The target is a DUF4142 domain-containing protein from Capnocytophaga.

Target sequence: MKHIYFIILFLSFGALQAQSLEKLRTAYTTASDSKENAVAFVELMANAPTTDVVLSAYKGASKMILAKFGGNRIALLKEGKPLLENALKQQPQNAELHLIRLSVQEHLPKVVPYRNDITDDKDFILAHYAQQTRELQKYIAGFVKKSKVFNDGEKKKMGL

Starting binder: SLRRIVAILRRKARALKRYIEENPDLSIEENEELIERAEEVVDALFEIKKRHPDVSEELQVHMIAVIVIAFEVAEEAEERKEALEEEEAQ

This is the structural model for those sequences.
């Protein structure tokens, strides 16, 4: 009886987490496009647990993207950068985290001193794209197609 | 000119840095004011880049140097403010 309730709760929690991640990725795809989208994404991430490595990275990214559009820019960058960098320290082989950092650094104004990892993150994505799941490949491809960091030859190598 | 505006912002950022370095016993409110003044410098640099995305590489290097100073001031002021808030909570 008690083990059955625990299994049901655990399975229900896992399904909810999977749907949340898909919705999160969808929202992130356009988060940098406008202030309205950046604000909405920060609100979506406001309650994200910092104990989940990938969610912590998206929370950090949400703050840094919002800094692009104004208000307390130093505070947002100071709060956001460690969350993303600590996530990458914990999972340095996670292609999604490299994608998140690449997208943040590409979209911040060049005057912000957070652009030194673009080449490394791009090289990681190019080297590891083929080993990712179809769903993650599709997500990465959406960013790479729009990116000015990837040249036409690099996009072609990825089948884009 | 953009160079003159950036030079003014650099002077402001350096003045903030000198002020925080010379005044180790600033209040919570005074540290909050430093954070706000540093944010104003950063906002101005973002606005310049928004209006002039093709600024020269030379000028961009100067703008980066200014924003780093503003970040240093705000980070120090925030650390001091947090320490003072902990003392009051005890």

Every structure and binding effect described here is predicted by computation, not measured.

The first round makes the substitutions Lys49→Glu/Phe71→Tyr. On the binder's second helix, Lys49 grazes the target's Pro109, Lys110 and Val111 loop, while Phe71, on the third, rests against target Ile74, Leu77 and Pro113. The pair is predicted to favor binding strongly and becomes the reference, the design to beat. Glu49 hydrogen-bonds to the backbone of target Lys110 and Val111, and Tyr71 keeps Ile74 and Pro113. An acid probably suits the neighborhood of Lys110 better than another lysine does.

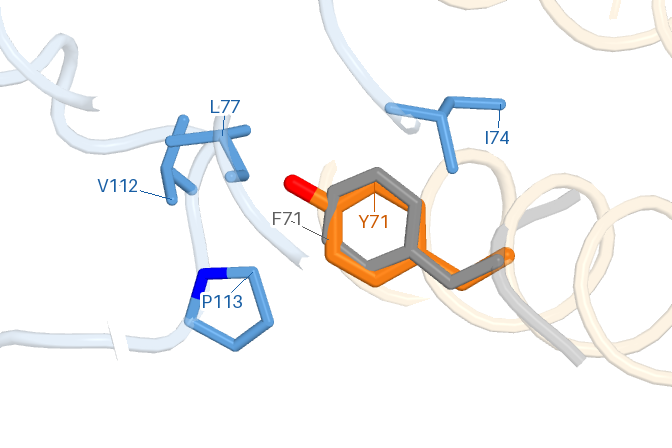
Phe71→Tyr near target Ile74, Leu77 and Pro113, with the old side chain gray, the new one orange and target residues blue. These views use one predicted model apiece and draw its polar contacts as dashes; only those that persist from model to model count as bonds in the text.

Next comes Phe46→Gln/Ala74→Trp. Phe46, on the second helix, touches target Lys68, Arg73, Pro109, Val111 and Val112; Ala74, on the third, meets target Ile74. Carrying these, the binder is expected to attach far less firmly. No reliable bound arrangement emerges, so lost aromatic contact and crowding by tryptophan are only possible explanations.

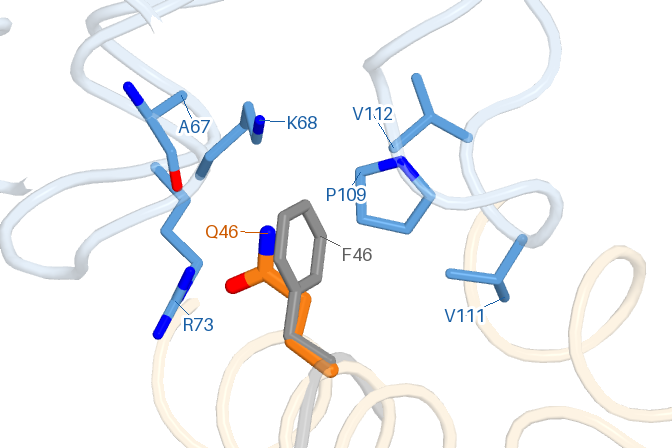
Phe46→Gln, overlaid on the earlier pose, near target Arg73, Pro109 and Val112.

Ala74→Gly/Glu78→Ile changes the third helix, where Ala74 leans on target Ile74 and Glu78 brushes target Lys78. Predicted binding goes up, and this becomes the reference. Gly74 only skims its partner, but Ile78 reaches target Ala75, and the binder's Glu79 forms a salt bridge with Lys78. The added nonpolar contact and charge pairing may both help.

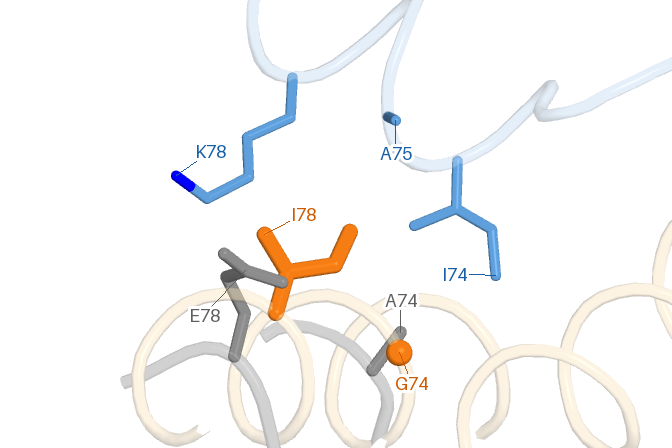
Ala74→Gly/Glu78→Ile beside target Ile74, Ala75 and Lys78.

Val42→Gln/Phe46→Ile alters the second helix. Val42 sits against target Arg73 and Ile74, and Phe46 spans Arg73, Pro109, Val111 and Val112. The computed verdict is sharply reduced binding. Gln42 keeps the same partners, while Ile46 loses both target valines. The ring's reach seems to matter, though burying a polar glutamine could also be costly.

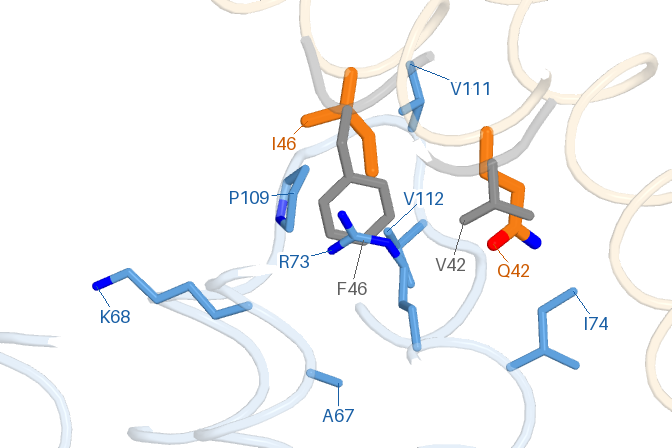
Val42→Gln/Phe46→Ile among target Arg73, Ile74, Pro109 and Val111.

Gln60→Phe/Tyr71→Ile replaces third-helix residues that touch target Lys110 and the Ile74, Leu77 and Pro113 patch, respectively. In the model, this yields a much looser binder. Phe60 shifts to target Val111, Ile71 retains only Ile74, and Glu79's salt bridge disappears. Isoleucine may cover the patch poorly, or a greasy ring may be ill suited near Lys110.

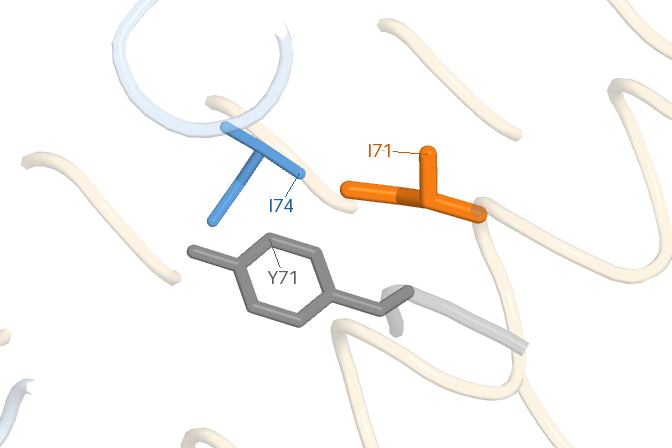
Tyr71→Ile at target Ile74, with the old binder overlaid on the new pose.

The next round tries Glu39→Arg/Leu45→Asp on the second helix. Glu39 lies against target Asn72 and hydrogen-bonds to the backbone of Arg73 and Ile74; Leu45 lightly contacts target Val111. With these substitutions, the binder is expected to bind far less tightly. The model finds no convincing placement. Arginine cannot accept hydrogen bonds as glutamate does and may repel Arg73, while aspartate puts a charge beside a nonpolar valine.

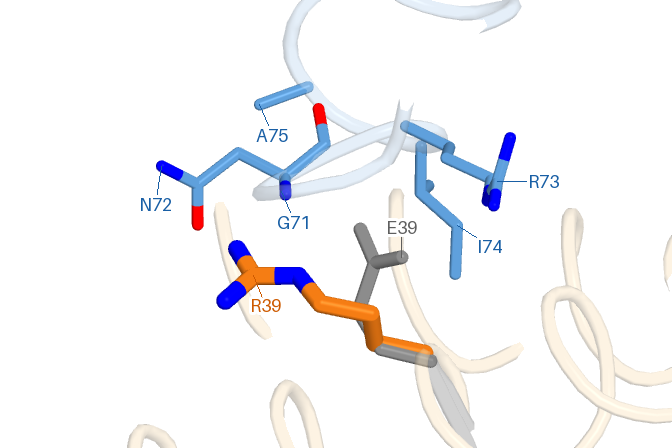
Glu39→Arg, overlaid on the earlier pose, beside target Asn72, Arg73 and Ile74.

Ala70→Leu/Ile78→Phe enlarges third-helix residues, the first at the fringe of target Ile74 and the second against target Ala75. Applied to the reference, the pair is predicted to disfavor binding heavily. Leu70 still makes little contact, while Phe78 spreads over Ile74, Ala75 and Lys78, and the binder's Glu79 loses its close fit with Lys78. The extra bulk may disturb its neighbors, but the contacts don't explain so large a drop.

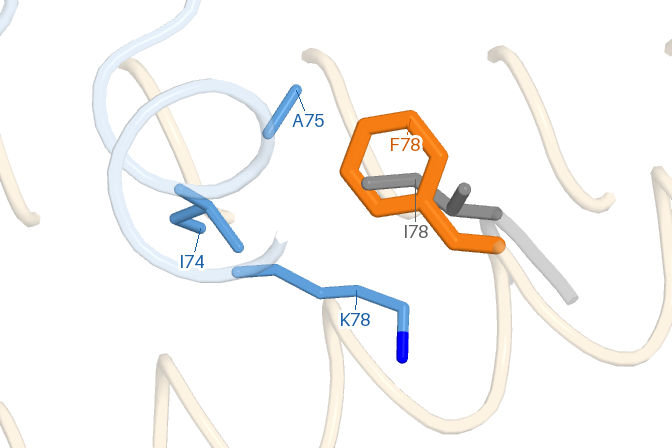
Ile78→Phe against target Ile74, Ala75 and Lys78.

Glu39→Lys/Ala70→Trp swaps out the acid bonded to the backbone of target Arg73 and Ile74, along with the alanine grazing Ile74. So modified, the binder is predicted to attach much less firmly, and its position is uncertain. As with the earlier arginine and leucine, positive charge at 39 or bulk at 70 could be responsible.

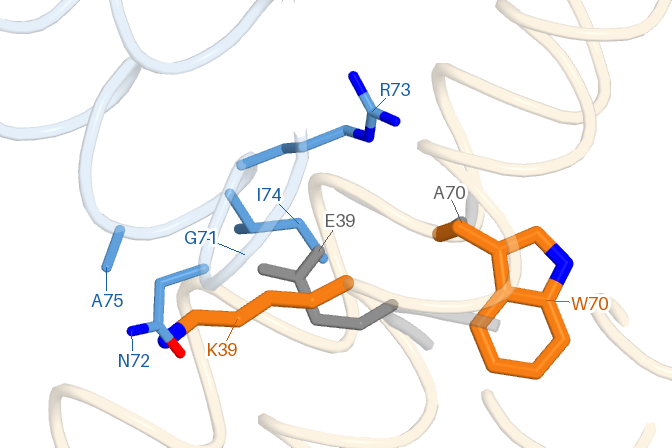
Glu39→Lys/Ala70→Trp, overlaid on the earlier pose, near target Asn72, Arg73 and Ile74.

In Ala38→Asn/Asp43→Thr, both on the second helix, the alanine skims target Ile74 and the aspartate forms a salt bridge with target Arg73. Modelled binding goes down steeply. Asn38 stays peripheral, Thr43 offers Arg73 only a hydrogen bond, and Glu79's bridge to target Lys78 also breaks. Leaving Arg73 without its charged partner is a plausible cause.

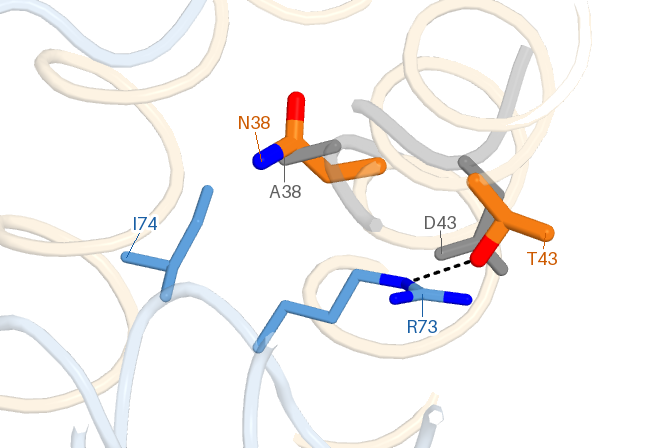
Ala38→Asn/Asp43→Thr next to target Arg73 and Ile74.

Gln60→Arg/Glu75→His changes the third helix where it meets target Lys110 and Lys78, respectively. The predicted verdict is essentially unchanged binding, so the reference stays. Each new residue keeps its predecessor's partner, suggesting some freedom among polar side chains here. The binder's Glu49 loses its backbone hydrogen bonds at no evident net cost, so those bonds alone may not explain its role.

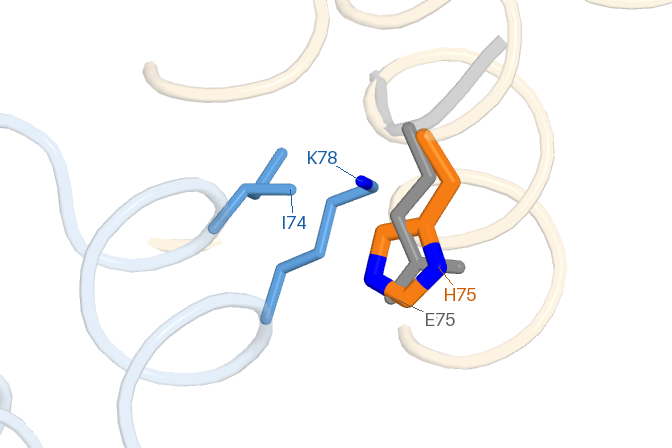
Glu75→His near target Ile74 and Lys78.

Glu75→Trp/Glu79→Ser removes third-helix acids that both touch target Lys78, Glu79 through a salt bridge. This yields a looser binder in the prediction. Trp75 contacts Lys78 and adds target Ile74, but Ser79 hardly reaches the lysine. The new nonpolar contact apparently fails to make up for stripping away the nearby negative charge.

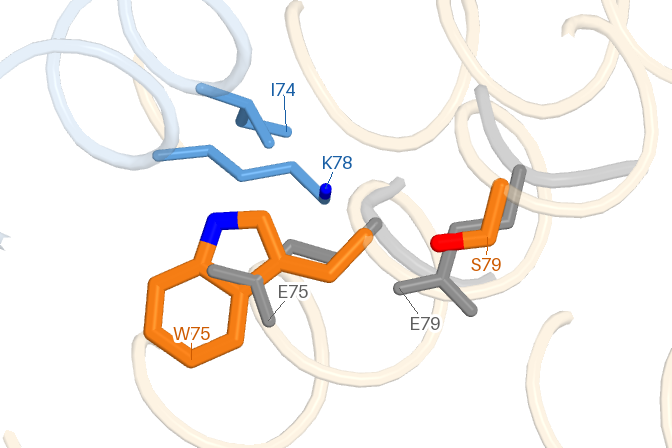
Glu75→Trp/Glu79→Ser around target Ile74 and Lys78.

Glu39→Asn/Ile67→Phe involves the acid bonded to the backbone of target Arg73 and Ile74, and a third-helix isoleucine touching target Val111. With this pair, the binder is expected to bind more tightly, and it becomes the reference. Asn39 preserves the backbone bonds and adds a hydrogen bond to target Asn72. Phe67 reaches across target Leu77, Val111, Val112 and Pro113, a nonpolar surface that should suit a ring. Either could drive the gain, which comes despite the loss of Glu79's salt bridge.

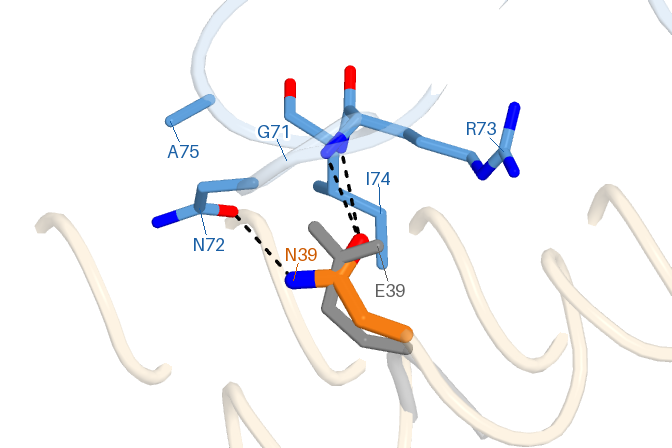
Glu39→Asn beside target Asn72, Arg73 and Ile74.

Ile64→Thr/Tyr71→Phe follows on the third helix. Ile64 rests on target Val111 and Pro113, while Tyr71 now contacts target Ile74 and Lys78 and hydrogen-bonds to the latter's backbone. Applied to the reference, the change is computed to be about neutral and is not kept. Thr64 bonds to Val111's backbone, and Phe71 trades its hydrogen bond for contact with target Leu77. The hydroxyl looks dispensable, hinting that Glu49 supplied the first round's gain.

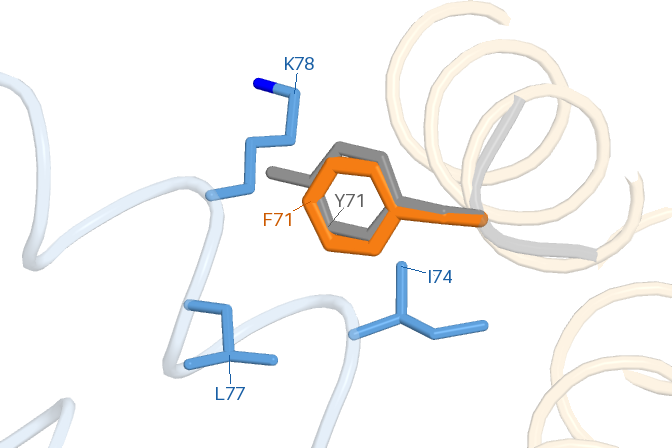
Tyr71→Phe among target Ile74, Leu77 and Lys78.

Ile64→Gly/Phe67→Tyr targets binder residues that share the target's Val111 and Pro113, with Phe67 also covering Leu77 and Val112. The variant is predicted to attach about as firmly, leaving the reference in place. Gly64 makes almost no contact, and Tyr67 keeps all its partners except Leu77. A ring at 67 may cover enough of this loop to make the side chain at 64 optional.

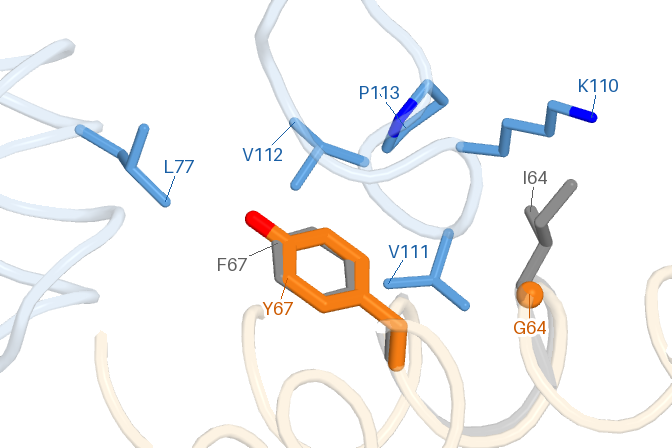
Ile64→Gly/Phe67→Tyr near target Leu77, Val111, Val112 and Pro113.

Then comes Glu49→Ala/Gln60→Leu. Glu49 touches target Pro109 and bonds to the backbone of Lys110 and Val111, which Gln60 only brushes. Predicted binding falls a long way, with no dependable bound structure. Losing the acid near Lys110 is a likely contributor, although a nonpolar residue at 60 has also featured in an earlier large drop.

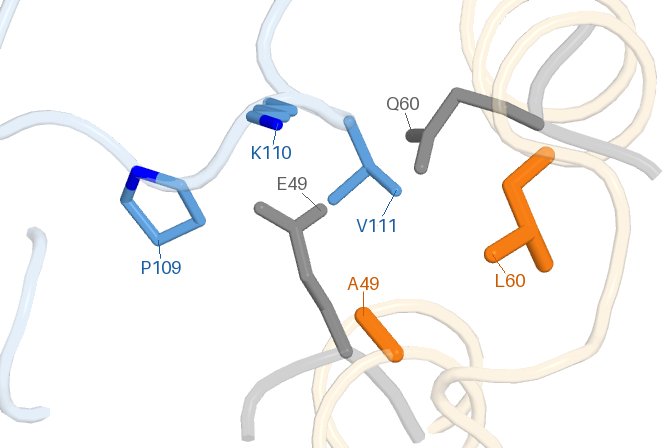
Glu49→Ala/Gln60→Leu beside target Pro109, Lys110 and Val111.

Asn39→Met/Tyr71→Gln replaces the binder's hydrogen-bonding partners for target Asn72, Arg73 and Ile74 on one side and Lys78 on the other. The modelled verdict is roughly unchanged binding, and the reference holds. Met39 lies along the same stretch without hydrogen bonds, Gln71 bonds to Ile74's backbone and touches target Leu77, and Glu79 regains its salt bridge. These gains may offset the losses, so neither the bonds at 39 nor the ring at 71 seems indispensable.

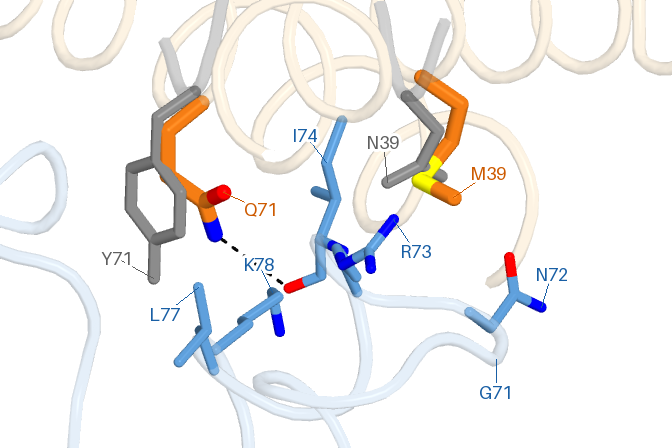
Asn39→Met/Tyr71→Gln near target Asn72, Arg73, Ile74 and Leu77.

Ala38→Val/Tyr71→Phe changes the alanine at the edge of target Ile74 and the tyrosine touching Ile74 and Lys78. The calculation yields a binder about equivalent to the reference, which is retained. Val38 meets Ile74 more fully, Phe71 again exchanges a hydrogen bond for target Leu77, and the binder's Phe46 slips off target Lys68. These small trades appear to balance.

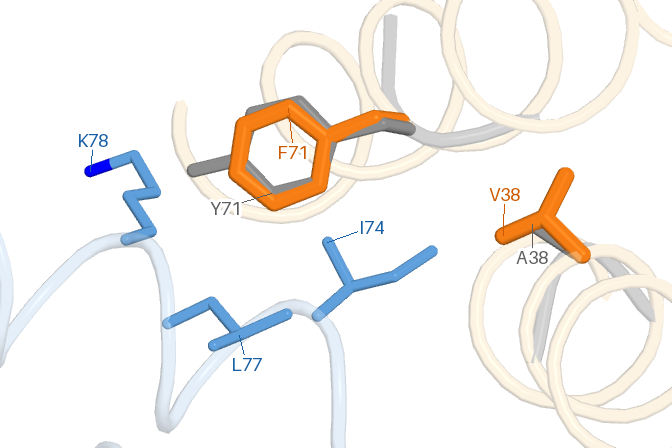
Ala38→Val/Tyr71→Phe around target Ile74, Leu77 and Lys78.

The best design overall carries Glu39→Asn/Lys49→Glu/Ile67→Phe/Phe71→Tyr/Ala74→Gly/Glu78→Ile. It has a confidently modelled interface and is predicted to bind far better than the starting binder.

Final binder: SLRRIVAILRRKARALKRYIEENPDLSIEENEELIERANEVVDALFEIEKRHPDVSEELQVHMIAVFVIAYEVGEEAIERKEALEEEEAQ

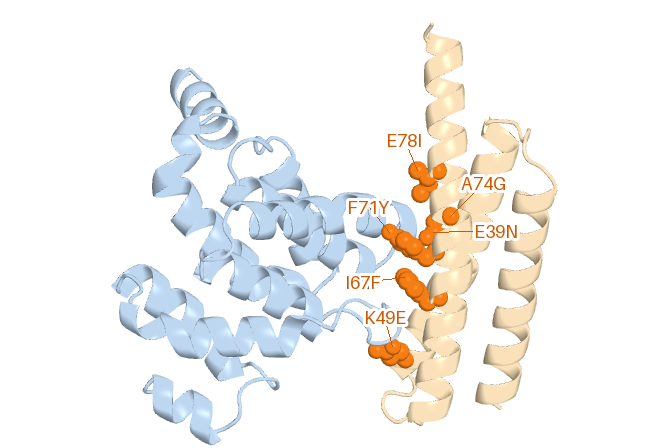
The final complex, with the target pale blue, the binder pale orange and side chains that differ from the start as orange spheres.

For this target, the predictions favor nonpolar coverage of Ile74, Leu77 and the Pro109 to Pro113 loop, with acids facing the nearby basic residues. On the binder, that means phenylalanine at 46 and an aromatic ring at 67, supported by Val42, Leu45 and Ile78. Asp43 pairs with target Arg73, Glu49 sits by target Lys110, and acidic character at 75 and 79 suits target Lys78. Position 39 does well with asparagine against the backbone of target Arg73 and Ile74, though methionine is tolerated. There is latitude at 64, and 71 accepts tyrosine, phenylalanine or glutamine.

The predictions discourage positive charge at 39, replacing Phe46, removing the acids at 43 or 49, greasy residues at 60, and bulk at 70 or 74. Since every round changes a pair of residues, each of these preferences is an inference, and a partner substitution may share the responsibility.